Antibody Fv variants against a bacterial RelE/ParE family toxin

Target, a RelE/ParE family toxin from a type II toxin-antitoxin system: MTYKIEILPSAWEDLKKIQDYYMIQFDLQTAKKVSNGIMNTIERLEDFPDSGSMTPDDWLNEQGYRMVISKKHVAIYRKIEDAIYIYHIADTQREYTKLFY

Starting antibody Fv: VH: QVQLVQSGAEVKKPGASVKVSCKASGYIFTNYGINWVRQAPGQGLEWMGEILSLKGEAYYDEKFQGRVTMTRDTSISTAYMELSRLRSDDTAVYYCARSGDYYDPLFYYWGQGTTVTVSS VL: DIQMTQSPSFLSASVGDRVTITCRASQSVGLQLAWYQQKPEKAPKRLIYKISNLDSGVPSRFSGSGSGTEFTLTISSLQPEDFATYYCQQHGLESSTFGQGTKLEIK

Structure prediction before any mutation:
């Protein structure tokens, strides 16, 4: 069964900030490599929707949120019916669950 | 705060292996990677690799590929570095290190170092 | 595969002197460059991150500058506690490289 991926506006904004960070701190090629890695990790959820891990926040876990990891970044998602919604993308060094509050 | 406490000194013979531990405290262990840096007597700092604590994926400097293995145990917030087929020129102090604040990959927090002596 | 070369490898200076240490990269690096101070039998202490930002508690006589392939650490008025070995470091996406070090000794 293949799920539809829906990247929400909040997650698109997060991804843009990450791309901008790597463009400034490194270069364009690095920014592309990081963003492609994140997107590839997200796209695997089409076929493996349950491959995500629990978040460190119990309430988010109870609401069905899970996360997938691309090196130093997480994408936080929830499976609802036949779609997967990506809510946030963040660096692991950040308190990323606080983005929901 | 943040503390990185390493295992004690080791004396090894050539051909053996050594496994150094680095126990982290004062932060969420899975949010940061752990880097390993060594320093031979009278020599400079040499980056060996990084273990990403959340996923457990490791990246090694080319010089150590095939001889080094970095692992972690998230249940006890501990990272490990194992170096195999030891030679006398592996005699060094081995440090673990963690990055600073958010979006700062440069090493701010350091363990106290572990002396590994390789001699016949 | 980035090589970091420091110059000089050895530096002899007096208290009060202005000291400059240079670090050169084999190819252009971004903003992820740090400077460390190390005293005998101690772990390195980071002084500067992202080329020019002083870490908390680092005296203002330390400064960093540079871009591309060439970076400098400057100590504007050398103090007795500044005699140590200094390292630059660049950090890439999946790798990191230290310079070979500069030992700063009292004249």
């Amino acid at each position: 069964m293949t799920y539809k991926i829906e990247i929400l506006p909040s997650a698109w904004e997060d991804l843009k900030k990450i791309q901008d960070y790597y463009m400034i701190q490194f270069d364009l090629q690095t920014a592309k490599k990081v963003s492609n890695g994140i997107m590839n990790t997200i796209e695997r959820l089409e076929d493996f929707p349950d491959s995500g891990s629990m978040t460190p926040d119990d309430w988010l876990n109870e609401q069905g949120y899970r996360m997938v990891i691309s090196k130093k970044h997480v994408a936080i998602y929830r499976k609802i019916e036949d779609a997967i919604y990506i809510y946030h993308i963040a660096d692991t060094q950040r308190e990323y669950t606080k983005l929901f509050y | 705060q943040v503390q990185l406490v390493q295992s004690g000194a080791e004396v090894k013979k050539p051909g053996a292996s050594v496994k150094v531990s680095c126990k982290a405290s004062g932060y969420i262990f899975t949010n940061y990677g752990i880097n390993w840096v060594r320093q031979a007597p009278g020599q400079g700092l040499e980056w060996m690799g990084e273990i990403l604590s959340l996923k457990g994926e490791a990246y090694y400097d080319e010089k150590f590929q095939g001889r080094v293995t970095m692992t972690r145990d998230t249940s006890i917030s501990t990272a490990y570095m194992e170096l195999s087929r030891l030679r006398s020129d592996d005699t060094a102090v081995y440090y673990c290190a963690r990055s600073g604040d958010y979006y700062d990959p440069l090493f701010y927090y350091w363990g106290q170092g572990t002396t590994v002596t390789v001699s016949s | 595969d980035i090589q970091m070369t420091q110059s000089p490898s050895f530096l002899s200076a007096s208290v009060g002197d202005r000291v400059t240490i240079t670090c050169r990269a084999s190819q252009s690096v971004g903003l992820q460059l740090a400077w460390y101070q190390q005293k005998p039998e101690k772990a390195p202490k980071r002084l500067i991150y992202k080329i020019s930002n002083l870490d908390s508690g680092v005296p203002s006589r330390f400064s960093g500058s540079g871009s591309g392939t060439e970076f400098t650490l400057t100590i504007s008025s050398l103090q007795p506690e500044d005699f140590a070995t200094y390292y630059c470091q660049q950090h890439g996406l999946e790798s990191s490289t230290f310079g070979q070090g500069t030992k700063l000794e009292i004249k």

The starting Fv covered a site made up of helical residues (Y21, I24, Q25, F26, K33 and V34), the strand residue I69 and the loop residues K71, K72 and Q93. VL lay mainly against the helical part, while VH met Y21, I69 and the loops. Antibody residues are marked VH or VL, and residues without a chain label belong to the target. Numbering runs sequentially along each chain and follows no antibody scheme.

All structures and binding outcomes here were computed, and none was measured. Each design was made from the best one so far, the incumbent, and compared with it.

VL L31E changed a CDR-L1 leucine that rested against I24 and Q25 and shared a backbone-to-backbone hydrogen bond with Q25. Following the mutation, the complex showed impaired predicted binding, and the starting design remained the incumbent. The variant could not be placed reliably on the target. A plausible reason is that glutamate is costly to strip of water and makes a poor neighbour for the nonpolar I24.

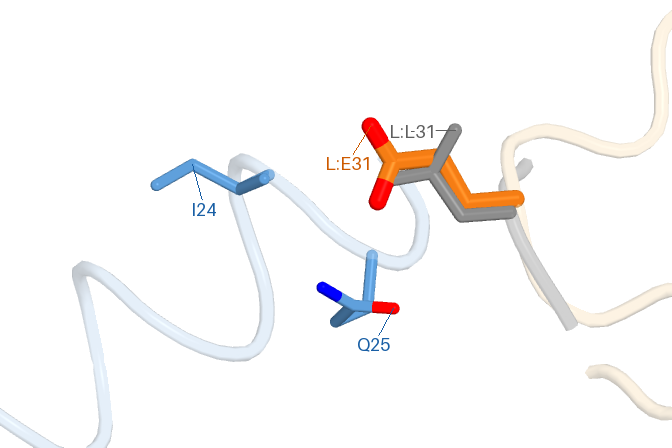
VL L31E overlaid on the incumbent's pose near target I24 and Q25, with the old side chain in gray, the new one in orange and target residues in blue. These views use one predicted model apiece and draw its polar contacts as dashes; only those that persist from model to model count as bonds in the text.

VL H91S replaced a CDR-L3 histidine that only grazed F26. Relative to the incumbent, it was predicted to be beneficial for binding, and it was carried forward. The serine was just as marginal a neighbour of F26, and the only change elsewhere was that VH K55 now lay near the like-charged R44. These contacts do not explain the gain.

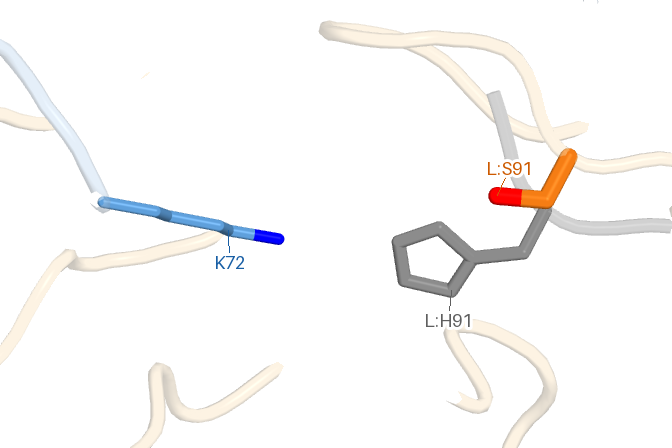
VL H91S, shown with target K72.

VL Q32L altered a CDR-L1 glutamine that hydrogen-bonded to Q25 and leaned on F26. Modelled engagement of the target by this variant waned sharply, and the VL H91S design stayed in place. No dependable binding pose emerged. Leucine could in principle still lie against a phenyl ring, but its side chain cannot form hydrogen bonds, which suggests that the polar link to Q25 mattered.

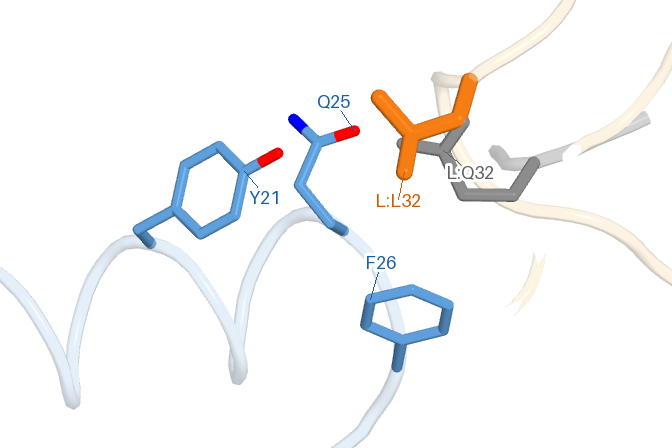
VL Q32L, shown with target Y21, Q25 and F26.

VH L52Q put an amide in place of a CDR-H2 leucine that lay against K71 and K72. With this mutation, the Fv was predicted to bind far less tightly, and the leucine was kept. The variant's position on the target was uncertain. Lysine carries a long hydrocarbon stem below its charge, and leucine probably covered these stems better than a polar glutamine could.

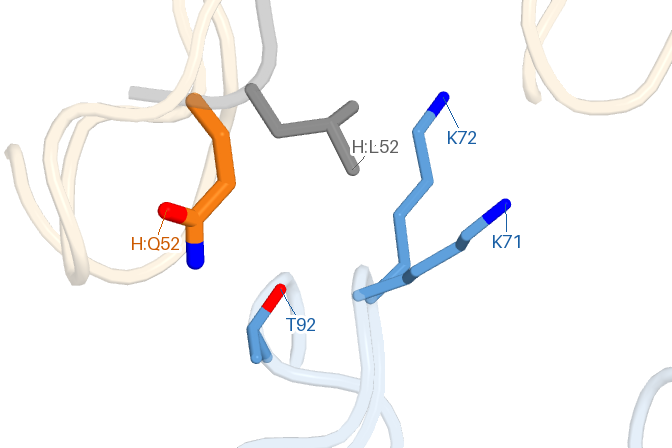
VH L52Q, shown with target K71, K72 and T92.

VL G92E/E94R changed two CDR-L3 residues: a glycine at the edge of F26 and a glutamate that formed salt bridges with K33 and K71. The pair greatly weakened predicted binding and was dropped. There was no trustworthy pose from which to read new contacts. Arginine would face the target's lysines with a like charge, and a side chain at VL 92 might crowd or reshape the loop, but the two effects could not be separated.

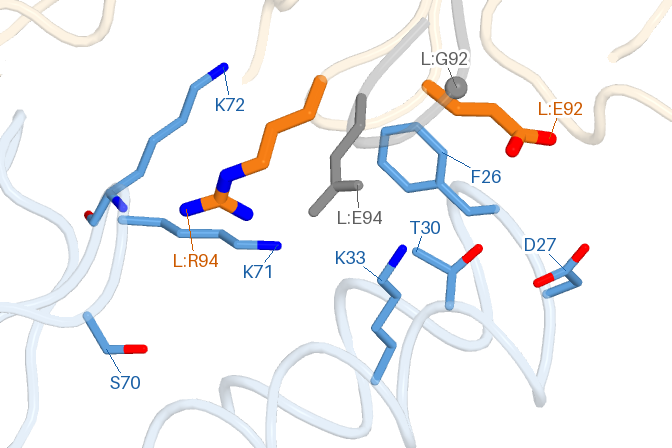
VL G92E/E94R overlaid on the incumbent's pose, with target residues including F26, K33 and K71.

VL K50Y exchanged a CDR-L2 lysine, in light contact with Q25, for tyrosine. Following the mutation, the complex showed severely impaired binding in the prediction, so the incumbent stood. The variant had no well-defined placement. The lysine's slight contact does not account for so large a loss, though a rigid ring may have fitted poorly where a flexible chain had been.

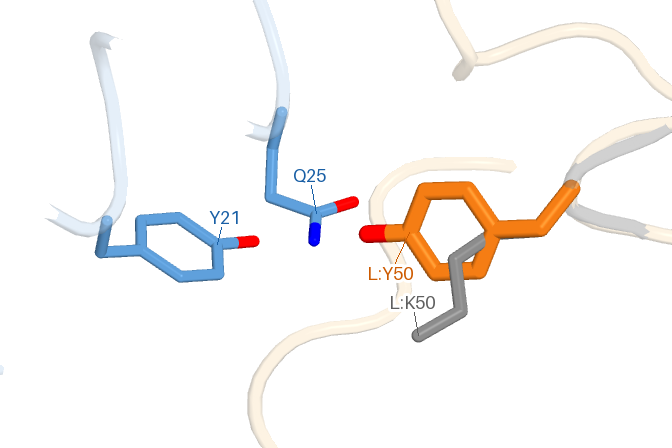
VL K50Y overlaid on the incumbent's pose near target Y21 and Q25.

VL K50F put phenylalanine in place of the same lysine beside Q25. It was predicted to be strongly detrimental to binding relative to the incumbent, and the lysine was retained. Again the complex could not be modelled with confidence. Since the ring fared badly with or without a hydroxyl, the likelier cause was aromatic bulk or the loss of the charged amino group.

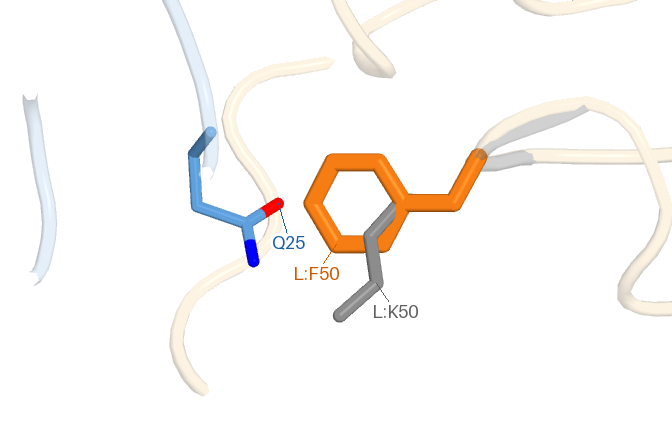
VL K50F overlaid on the incumbent's pose near target Q25.

VH Y103T shortened a CDR-H3 tyrosine that sat against Y21 and D91 and made backbone hydrogen bonds with Y21 and Q93. Predicted engagement of the target waned, and the mutation was not kept. Threonine retained only a faint contact with Y21. Elsewhere, VH L54 reached T92 and VH Y102 reached Q93, while VH N31 lost its backbone hydrogen bond with T92. The new packing apparently did not repay the loss of the ring and the hydrogen bonds.

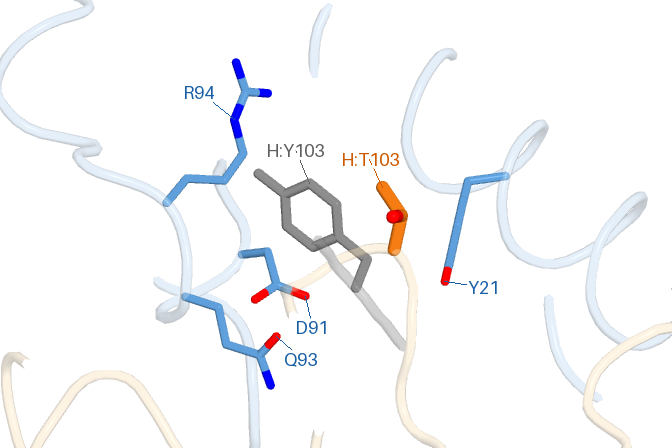
VH Y103T, shown with target Y21, D91, Q93 and R94.

VH E50H replaced the CDR-H2 glutamate that formed a salt bridge with K72. With histidine there, the modelled Fv appeared to bind less tightly, and the incumbent was unchanged. The histidine scarcely reached K72. Being mostly uncharged at neutral pH, it presumably could not stand in for a carboxylate opposite the lysine.

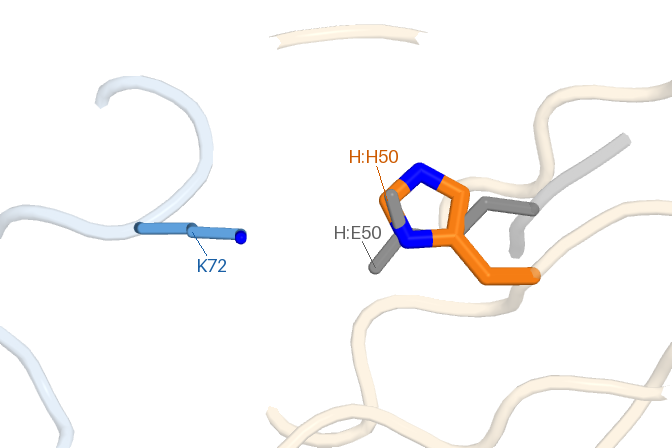
VH E50H, shown with target K72.

VH K55S trimmed a CDR-H2 lysine that rested on I69 and lay close to R44. The mutation greatly improved predicted binding, and the incumbent now carried VL H91S and VH K55S. Serine made only a glancing contact with I69, and the close approach of positive charges was gone. Relief of that repulsion probably outweighed the packing given up.

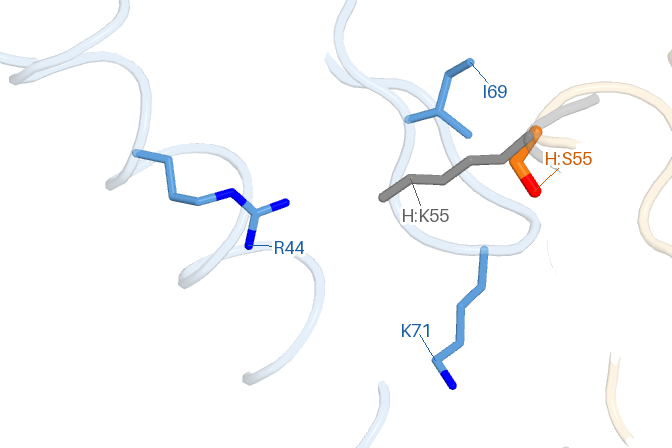
VH K55S, shown with target R44, I69 and K71.

VH E50Q swapped the glutamate paired with K72 for its neutral amide. Following the mutation, the complex showed impaired computed binding, and the glutamate stayed. Glutamine only brushed K72. Because it keeps nearly the same size and shape, the result points to the negative charge as the useful feature of this position.

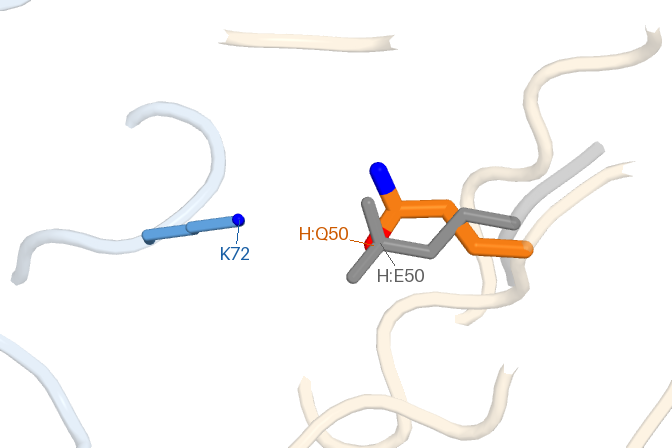
VH E50Q, shown with target K72.

VH S55W placed tryptophan where serine lightly touched I69. Relative to the incumbent, it was expected to be highly detrimental to binding, and it was set aside. No reliable pose was obtained. Tryptophan, like serine, carries no charge to repel R44, so the trouble was more likely a lack of room for its large ring beside the I69 strand.

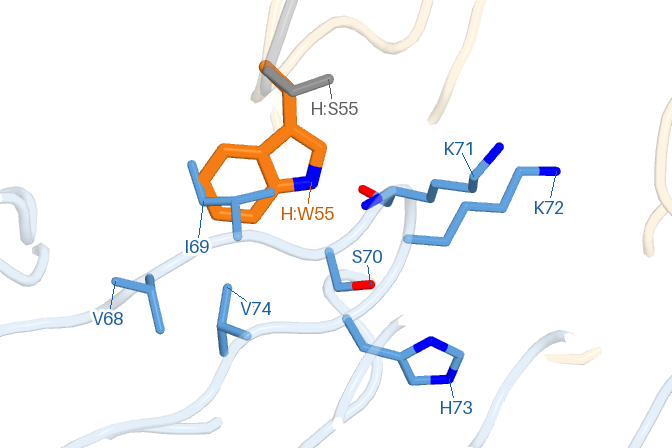
VH S55W overlaid on the incumbent's pose, with target residues V68 through V74.

VH S99A removed the hydroxyl from a CDR-H3 serine on the fringe of Q93. Predicted engagement of the target persisted about unchanged, and the incumbent kept its serine. Alanine had no consistent contact with the target, which suggests that the hydroxyl had been contributing little.

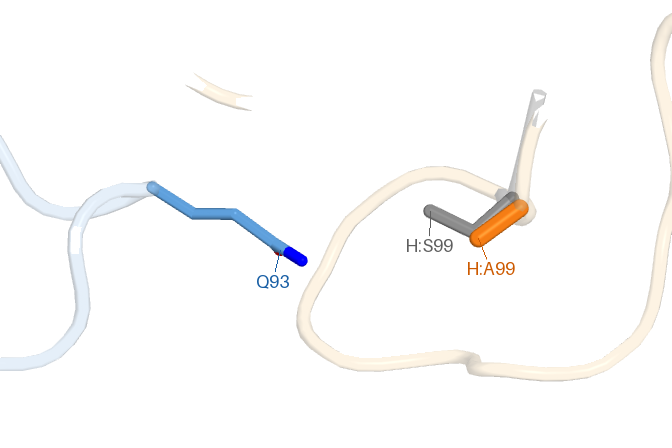
VH S99A, shown with target Q93.

VH S55R/Y103G changed both the serine next to I69 and the tyrosine that lay against Y21 and D91, with its backbone hydrogen bonds to Y21 and Q93. With this pair, the Fv was predicted to bind much less tightly, and the design was dropped. The arginine rested on I69 and hydrogen-bonded to target S53, while the glycine kept only the backbone bond with Y21. VH Y102 gained contact with R94, and VH N31 lost its backbone bond with T92. Returning a positive charge to the neighbourhood of R44 may have hurt, as may removing the tyrosine ring, but neither mutation was tested alone.

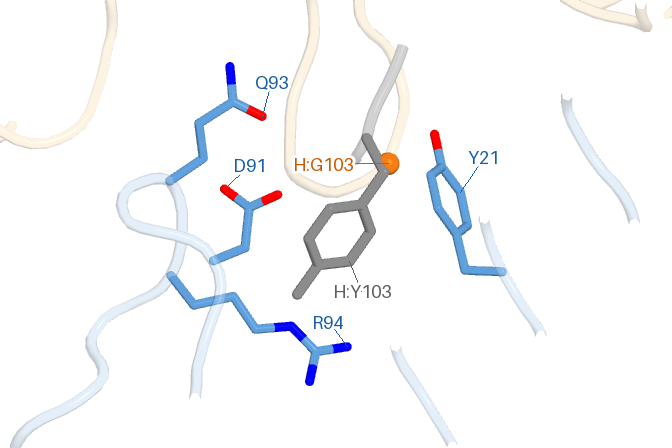
VH Y103G from the VH S55R/Y103G design, shown with target Y21, D91, Q93 and R94.

VH Y103G/P105F combined the same tyrosine replacement with phenylalanine at a CDR-H3 proline that only skimmed Y21 and F26. The pair improved predicted binding, and both mutations joined the incumbent. Glycine again kept the backbone hydrogen bond with Y21, and phenylalanine settled against Y22 and F26. Around them, VH Y102 gained R94, VL K50 formed a hydrogen bond to Y21, and VL L93 traded contact with K33 for Y22.

The added nonpolar packing is a plausible source of the gain, perhaps helped by a more flexible loop, although no design isolated either mutation. VH Y103G had now appeared in both a worse and a better design, a reminder that a pair's result says little about one member.

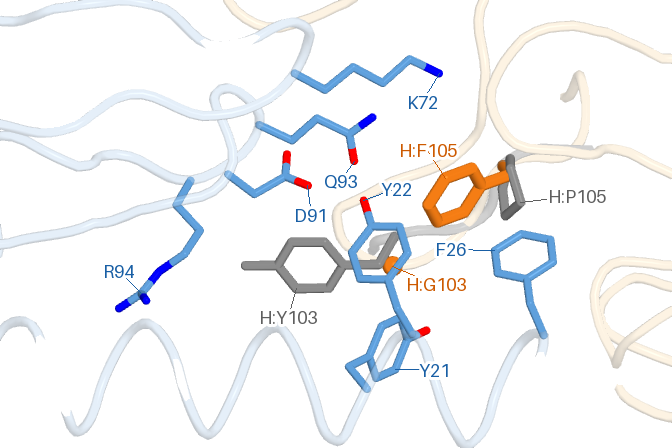
VH Y103G/P105F, shown with target residues including Y21, Y22, F26 and R94.

VH E50M gave K72 a methionine in place of its glutamate partner. Following the mutation, the complex showed greatly impaired predicted binding, and the incumbent held. Methionine made little contact with K72, VH Y59 lost its packing against K71, and the hydrogen bond from VL K50 to Y21 disappeared. As with histidine and glutamine, the missing salt bridge was the likely cause, and a nonpolar replacement may have left the lysine's charge especially poorly accommodated.

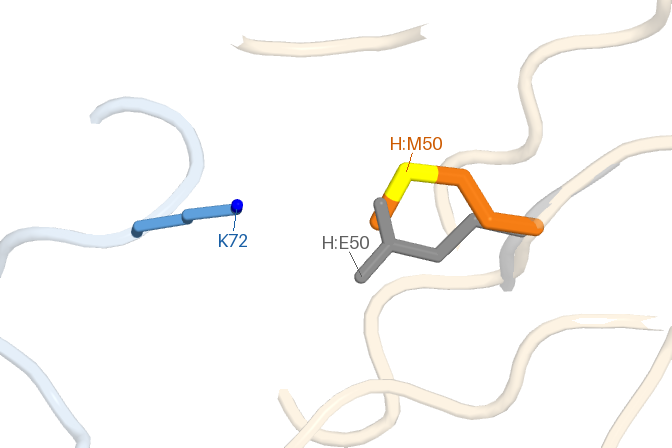
VH E50M, shown with target K72.

VH F105L substituted leucine for the phenylalanine lying against Y22 and F26. Relative to the incumbent, it was predicted to be roughly neutral for binding, and phenylalanine was retained. Leucine kept the contact with F26 but not Y22. VH S99 gained a hydrogen bond to Q93, while VH Y102 lost its contact with Q93 and VL K50 its bond to Y21. An aliphatic side chain covering F26 thus seemed to serve about as well as an aromatic one.

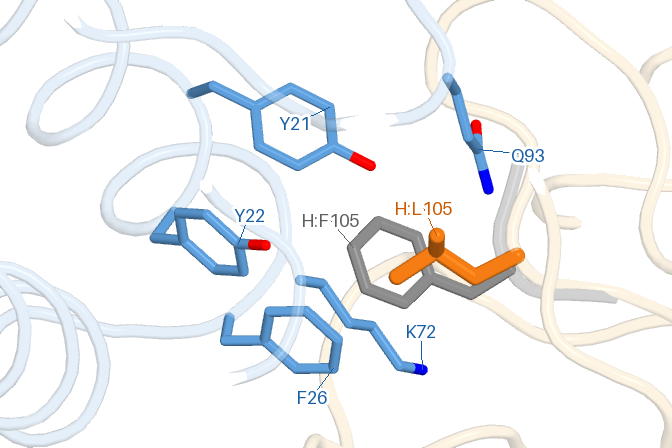
VH F105L, shown with target Y21, Y22, F26, K72 and Q93.

The best design overall carried VL H91S and VH K55S/Y103G/P105F. It was predicted to bind far better than the starting Fv, and its interface was modelled with confidence.

Final antibody Fv: VH: QVQLVQSGAEVKKPGASVKVSCKASGYIFTNYGINWVRQAPGQGLEWMGEILSLSGEAYYDEKFQGRVTMTRDTSISTAYMELSRLRSDDTAVYYCARSGDYGDFLFYYWGQGTTVTVSS VL: DIQMTQSPSFLSASVGDRVTITCRASQSVGLQLAWYQQKPEKAPKRLIYKISNLDSGVPSRFSGSGSGTEFTLTISSLQPEDFATYYCQQSGLESSTFGQGTKLEIK

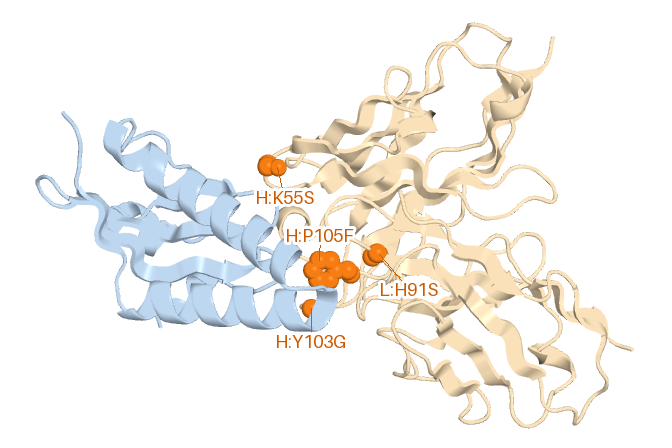
The whole final complex, with the target in pale blue, the Fv in pale orange and the side chains that differ from the start as orange spheres.

Against this target, the predictions favored acidic side chains opposite the lysines: VH E50 for K72, and VL E94 for K33 and K71. The evidence was firmest at VH 50, where every replacement lost ground, whereas VL 94 was changed only as part of a pair. Nonpolar packing complemented these charges, with VH L52 along K71 and K72. VH Y59 on K71 and VH L54 on M67, I69 and T92 extended that surface, though neither was mutated.

On the helical part of the site, the predictions favored leucine at VL 31 against I24 and Q25, a hydrogen-bonding glutamine at VL 32, and lysine at VL 50, which reached Y21 in the final model. Serine was preferred to histidine at VL 91, for no evident reason. CDR-H3 did best with phenylalanine or leucine at VH 105 over F26, together with glycine at VH 103 holding the backbone bond to Y21. VH N31, VH Y32 and VH Y102 covered the stretch from D91 to R94, and VL L93 covered Y22, T30 and V34, all without being tested.

At VH 55, near R44 and I69, the predictions favored a small, neutral side chain. They argued against positive charge or great bulk there, against aromatic rings at VL 50, and against cutting VH Y103 back to threonine on its own. They also disfavored putting polar side chains in place of the leucines at VL 31 and VH 52, or nonpolar ones in place of VL Q32 and VH E50.